# Side-chain recognition between a minibinder and a Cytophagales protein

The target is a tetracyclin repressor-like C-terminal domain-containing protein from Cytophagales.

Target sequence: MRALIKEQPTAGSKLRAVVRFFETYVDSPIIQGGCPILNVAIEADDSNPALREEAAKTLHMIQSSLMHILERGIQMGQLKEGIDTEFYATLIIASLEGGIMMSKVRNSNDDMKKVIRHLEMVISSLER

Starting binder sequence: NSAAIRFFVFIASPLLVMLYIVAKLDDLDDEEFEKAMDQVNKLSKAIEKVAEELEEEEEERRQ

The predicted pose of the binder on its target:
Amino acid sequence: MRALIKEQPTAGSKLRAVVRFFETYVDSPIIQGGCPILNVAIEADDSNPALREEAAKTLHMIQSSLMHILERGIQMGQLKEGIDTEFYATLIIASLEGGIMMSKVRNSNDDMKKVIRHLEMVISSLER
Amino acid sequence: NSAAIRFFVFIASPLLVMLYIVAKLDDLDDEEFEKAMDQVNKLSKAIEKVAEELEEEEEERRQ
């Protein structure tokens, strides 16, 4: 993960790094052993918003950040013009969630590998 | 209801990882990155709270 990100900071390489991170999601230490990034020391036993509300805010931030990556890629001439960035951000999120669900249900990475293969084809089709 | 909540926890947990990874790869300034990390923490605590409530409910049912 780290090496791929540092060496190729194009929009396409960023998007590929995102989707490829999930190739072995079922075996990920983040999922099986408690995610280390979730140990951020913030006192949060005060107001506990409904889980749905926090998930919705998180989903919005993911979508916005993916759209930003796509928009910057278009601006820099790395991606084709006229791309519907919201459409593709939604596609990526939904596909990864579906792949994760199938991977967890089957305890196998096979379905996710197919999802990632398709997403990489989509990313390639967006590149100039 | 308990089953629906468990399913929602199951699909919400990957959002933590997605936000973390996307925010790391995006060209966010320091303020926007910190907002993303704050949201990761908020969702994580919301998930943990629901998980604790489900565990307590299950233990009470065994009593």

All structures and outcomes described here were predicted by computer, and none was confirmed by experiment.

## 1. F7A/I21V/L25A

The binder substitutions F7A/I21V/L25A gave a candidate superior to the starting design by the score, and it became the current lead. Binder V21 kept isoleucine's contacts with target V18 and F21 and added F22. Binder L25 had lain against target K14, A17 and V18, hydrogen bonding to the backbone of K14, whereas alanine only grazed this area. Position 7 had no lasting contact either way. The binder moved, so smaller side chains may have let its first helix settle better, although no single substitution can be credited.

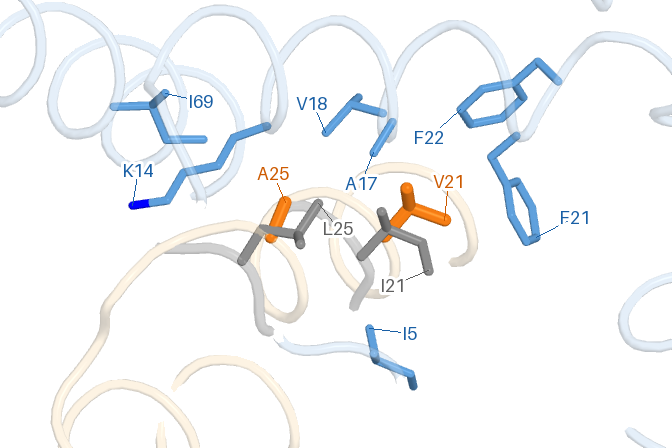
Binder L25A and I21V near target K14, V18, F21 and F22, with old side chains gray, new ones orange and target residues blue. Dashes in these pictures mark polar contacts in a single prediction; some don't hold up in repeat predictions, and the text doesn't count them.

## 2. F10L/M18L/L19I

The calculation strongly disfavored F10L/M18L/L19I. Binder M18 had reached target F22, I62, L96 and E97, but the shorter, branched leucine retained only the first two. As the binder shifted, position 10 traded target M101 and K104 for G34 and N39, while I19 kept leucine's partners. Lost reach at position 18 was a plausible cost, even though all three positions stayed hydrophobic.

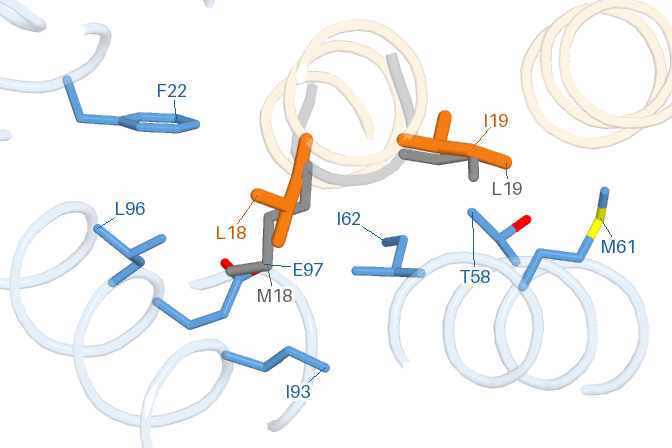
Binder M18L and L19I among target F22, T58, M61, I62, L96 and E97.

## 3. A3H/R6M/L54E

A3H/R6M/L54E was inferior to the current lead by the score. Binder R6 and L54 had brushed target A41 and I42, respectively, and their replacements lost even that. Position 3 stayed clear of the target. The binder moved, but such faint contacts explain little of the decline.

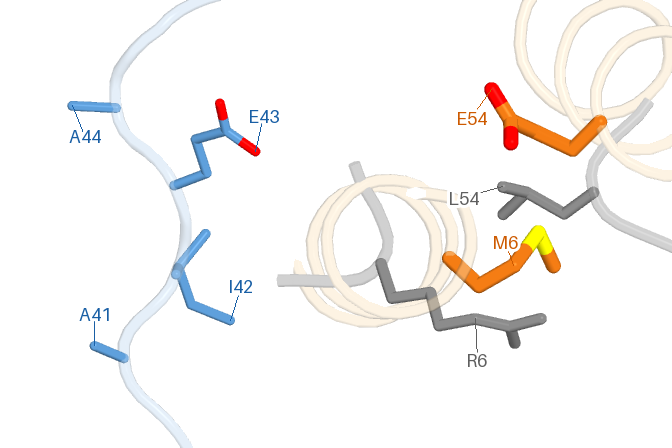
Binder R6M and L54E near target A41 and I42.

## 4. R6N/I11Y/K42Y

R6N/I11Y/K42Y was heavily disfavored by the calculation. The new tyrosines, like their predecessors, only skimmed target E97 and E54, and binder N6 lost touch with target A41. Larger changes came elsewhere: binder F8, L43 and A46 parted from target R52, A55 and E54, respectively, while binder F33 met target R2. The added bulk may have displaced both helices without earning contacts of its own.

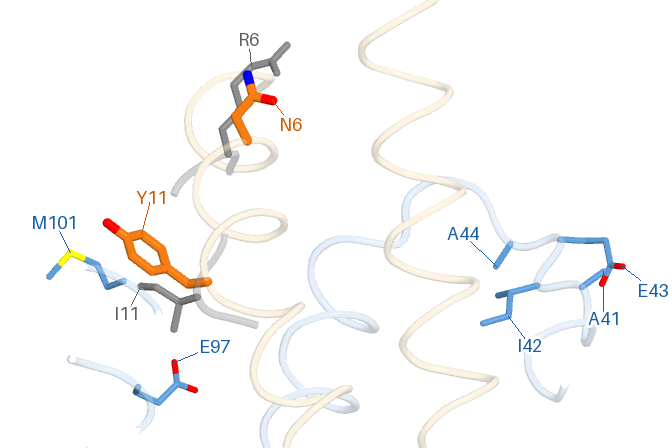
Binder I11Y and R6N near target E97, M101 and A41.

## 5. A7H/D26Y/E48M

By the score, A7H/D26Y/E48M was far inferior. In the binder's loop, D26 had hydrogen bonded to target S65 and H68 and rested against I69; tyrosine kept only H68. Binder H7 found no partner, M48 just grazed target I42, and V22 left target V18 as the binder shifted. A compact carboxylate able to accept two hydrogen bonds probably suited this site better than a ring.

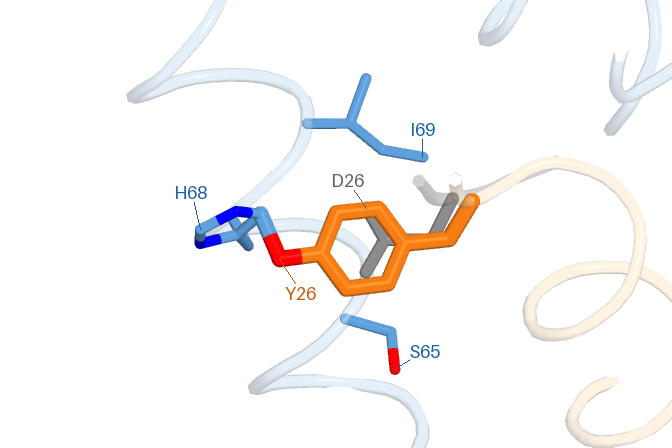
Binder D26Y beside target S65, H68 and I69.

## 6. I11K/V21I/V22N

The candidate I11K/V21I/V22N was strongly disfavored. It could not be placed reliably on the target, so its contacts are unknown. In the current lead, binder V22 lay against target V18, S65 and L66, a largely nonpolar patch where an asparagine amide might lack partners. V21I restored a starting residue, and I11K put a charge at the interface's margin; their shares cannot be separated.

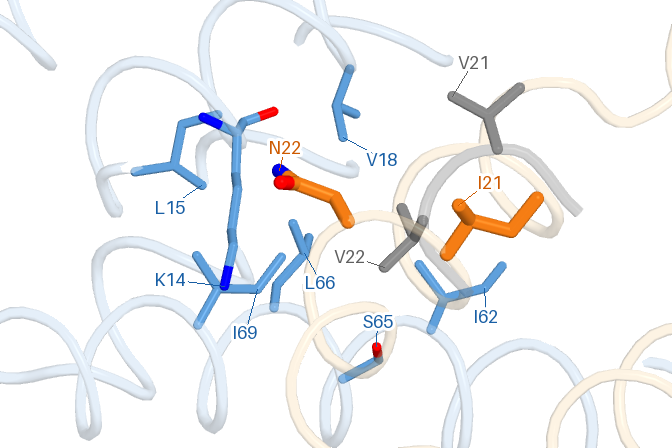
Binder V22N and V21I, laid onto the current lead's pose, near target V18, S65 and L66.

## 7. P14D/V17T/A51K

The calculation favored P14D/V17T/A51K, which became the current lead. Binder P14 had rested on target E97 and I100. Aspartate kept I100 and added a salt bridge to target K104 and a hydrogen bond to Y25, despite lying near the like-charged E97. Threonine, similar in shape to valine, preserved position 17's contacts with target F21 and F22 while also hydrogen bonding to Y25.

Binder K51 had no lasting partner, and F10 left target M101 as the binder adjusted. The new polar network was the likeliest source of the gain, though its parts were not tested separately.

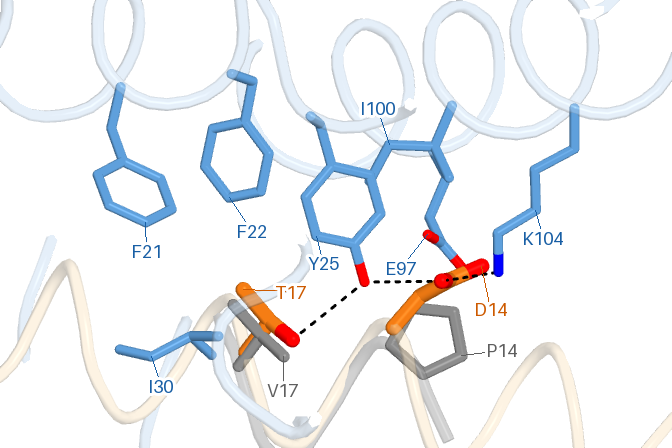
Binder V17T and P14D with target F21, F22, Y25, E97, I100 and K104.

## 8. I5L/K24E/V50T

I5L/K24E/V50T was level with the current lead by the score and was not retained. Binder E24, unlike the lysine before it, touched target I5 and formed a salt bridge with R2. Binder T50 kept valine's contact with target L51, and position 5 remained free. Elsewhere, binder A25 gained a backbone hydrogen bond with target K14, while V22 lost target V18. The new interactions brought no net benefit.

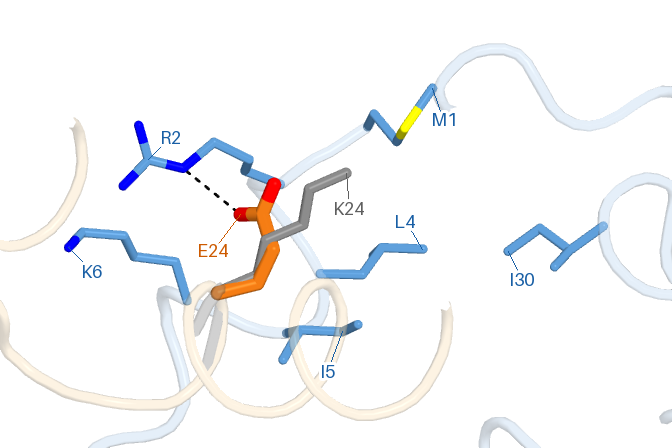
Binder K24E near target R2 and I5.

## 9. F8L/L16A/K24E

The calculation was essentially indifferent to F8L/L16A/K24E, and the current lead stood. Binder L8 held target L51 and R52 but lost phenylalanine's contact with A55. Position 16 exchanged a light touch on target T58 for contact with I31, and binder A46 left target E54. Binder E24 again paired with target R2 without an overall gain, perhaps because water competes well for peripheral charges.

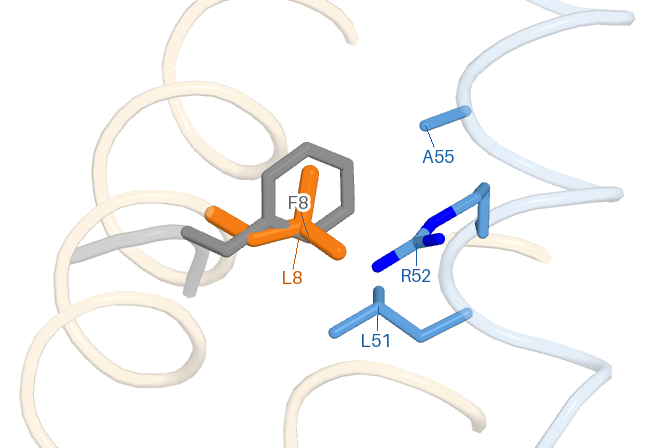
Binder F8L beside target L51, R52 and A55.

## 10. M18Y/Q39H/E48R

M18Y/Q39H/E48R proved far inferior by the score. Binder Y18 kept methionine's partners, added target I100 and hydrogen bonded to the backbone of I93 and E97. However, H39 lost all of glutamine's hydrogen bonds to target E54 and T58, and R48 stayed unengaged. The binder shifted, separating its D14 from target I100 and breaking the bond from its D26 to target S65. The ring's local gains may have come at the expense of the wider fit.

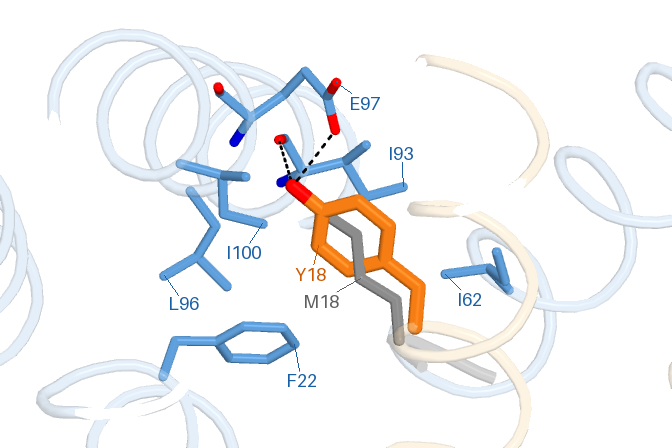
Binder M18Y among target F22, I62, I93, L96, E97 and I100.

## 11. L28M/D30K/Q39M

L28M/D30K/Q39M was strongly disfavored by the calculation. Binder M39 lay along target K57, T58 and M61 but could not reproduce glutamine's hydrogen bonds to T58 and to the side chain and backbone of E54. Binder M28 grazed target S65, K30 found no partner, and A36 gained target M61. Since methionine and glutamine are similar in size, the result suggested that the amide mattered.

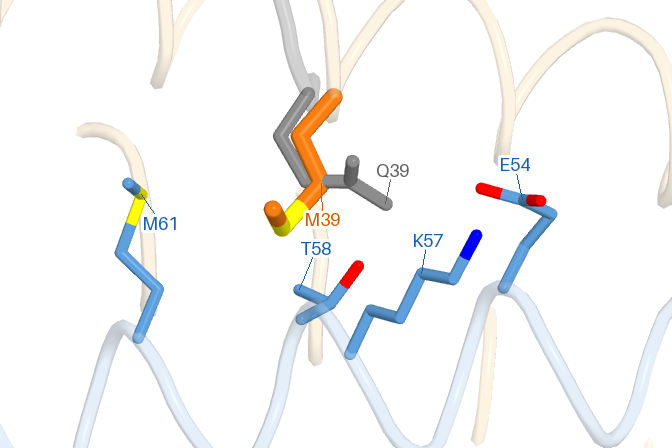
Binder Q39M against target E54, K57, T58 and M61.

## 12. L16F/V21L/V22L

The score placed L16F/V21L/V22L far below the current lead. Binder L22 added target I62 to valine's contacts, whereas L21 lost target V18. Binder F16 still only brushed target T58, which binder L15 now reached. The contacts hardly account for so large a decline, though leucines may have crowded a surface that fitted valines.

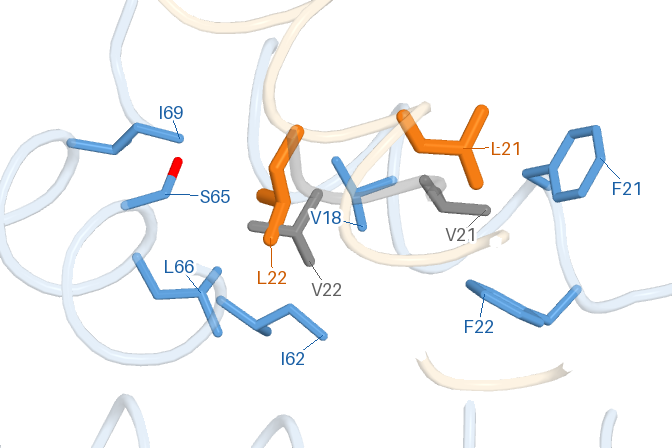
Binder V22L and V21L near target V18, F21, F22, I62 and L66.

## 13. S13H/L43E/K45H

The calculation went heavily against S13H/L43E/K45H, and no dependable binding arrangement emerged. Binder L43 had covered target E54, A55 and T58, so glutamate there risked both burying a charge and repelling E54. This seemed the likeliest cause, as binder S13 had only skimmed target Y25 and K45 had lacked a partner.

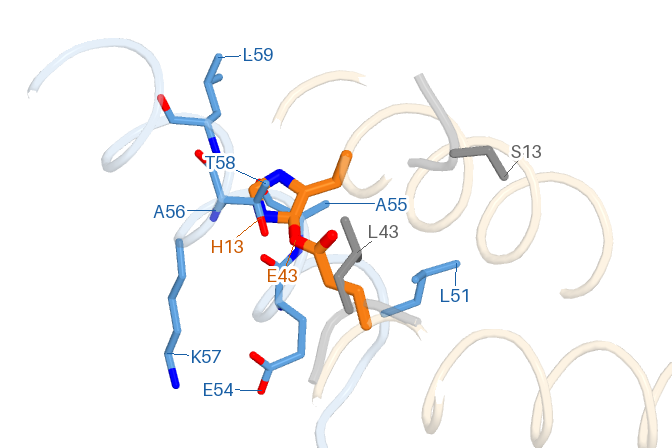
Binder L43E and S13H, laid onto the current lead's pose, with target E54, A55 and T58.

## 14. I11E/Y20F/A25W

I11E/Y20F/A25W was far inferior by the score, and its position on the target was uncertain. Binder E11 would have brought a negative charge near target E97. Tryptophan may have been too large where binder A25 had just grazed target K14, V18 and I69. Binder Y20 had made no lasting contact.

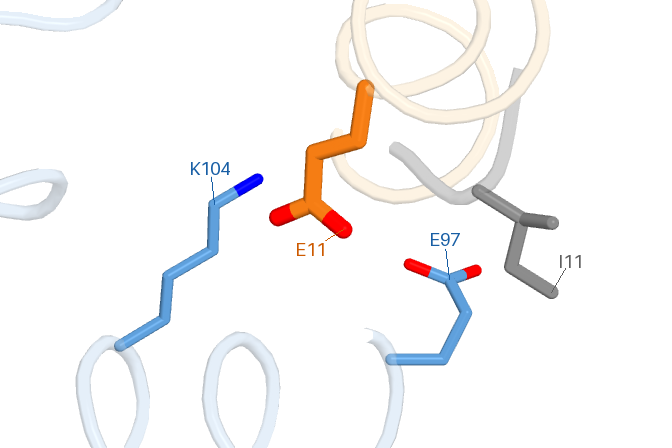
Binder I11E, laid onto the current lead's pose, near target E97 and K104.

## 15. L15F/M18K/I47F

Strongly disfavored by the calculation, L15F/M18K/I47F also yielded no trustworthy complex. Binder L15 had fitted against target A55, L59 and I62, where a ring might not find room. Lysine at position 18 would have put a charge in a mostly hydrophobic pocket, a cost that target E97 might not repay. Binder I47 had only brushed target L51.

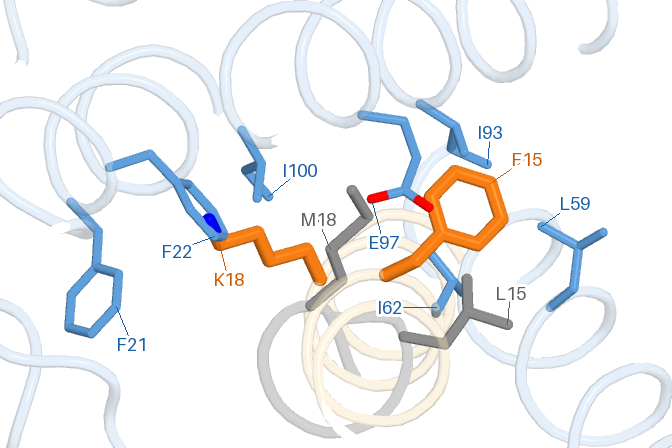
Binder L15F and M18K, laid onto the current lead's pose, near target F22, L59, I62 and E97.

## 16. D14E/L16Y/T17Y

D14E/L16Y/T17Y was markedly inferior by the score. Binder E14 kept the salt bridge to target K104, and Y17 extended to target I30 and I31 and hydrogen bonded to S28. Yet both positions lost their hydrogen bonds to target Y25, and binder Y16 made only glancing contacts. The short side chains at 14 and 17 apparently offered a geometry that extra contact surface could not replace.

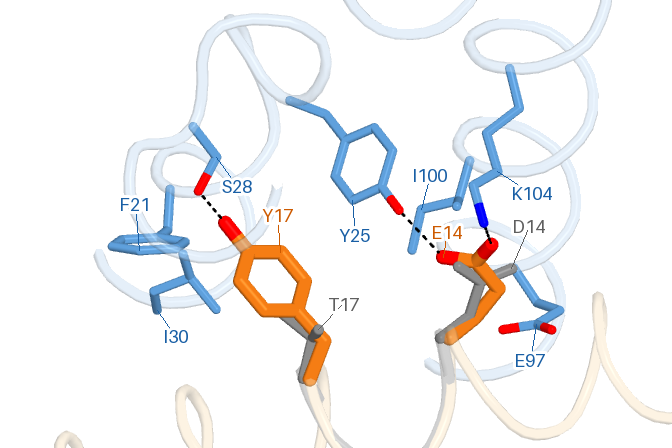
Binder T17Y and D14E with target Y25, S28, I30 and K104.

## 17. M18E/D27S/K49R

The calculation strongly disfavored M18E/D27S/K49R and could not dock it with confidence. Glutamate at binder position 18 would have faced both hydrophobic side chains and the like-charged target E97. Serine could not maintain the salt bridge from binder D27 to target K14, while K49 had been unengaged. Either of the first two substitutions could have been responsible.

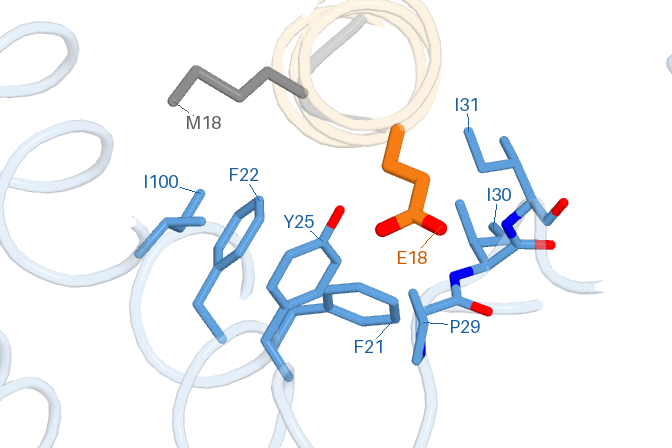
Binder M18E, laid onto the current lead's pose, near target F21, F22 and I100.

## The resulting design and the target's preferences

The best design was candidate 7, which carried F7A/P14D/V17T/I21V/L25A/A51K. It was far superior to the start by the score, and its interface was predicted with confidence.

Final binder sequence: NSAAIRAFVFIASDLLTMLYVVAKADDLDDEEFEKAMDQVNKLSKAIEKVKEELEEEEEERRQ

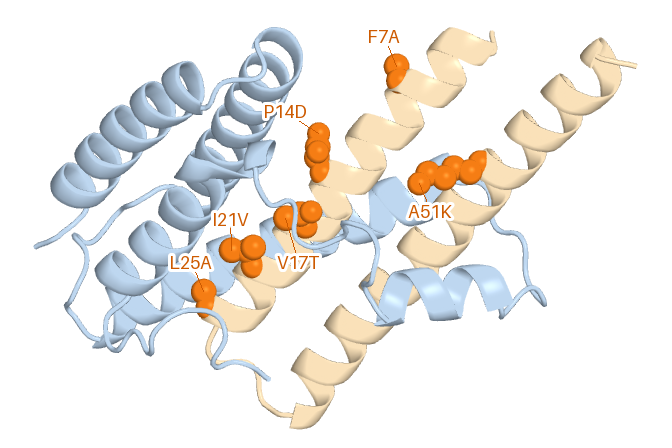
The final complex, with the target pale blue, the binder pale orange and side chains that differ from the start as orange spheres.

The predictions favored a closely fitted hydrophobic core. On the binder's first helix, L15, M18 and L19 surrounded target I62, and the small V21 and V22 met target V18, F21, F22 and L66. Every candidate that replaced M18 fared much worse, although each carried other substitutions. Binder F8, L43, A46 and V50 covered the target helix from L51 to T58, and leucine appeared tolerable at position 8.

Around this core, the calculation favored precisely placed polar groups: binder D14 for target Y25 and K104, T17 for Y25, D26 for S65 and H68, D27 for K14, and the Q39 amide for E54 and T58. The predictions argued against charges at binder positions 18 and 43, polarity or bulk at 22, larger side chains at 14, 17, 21 and 25, and any loss of these hydrogen bonds in exchange for more contact surface.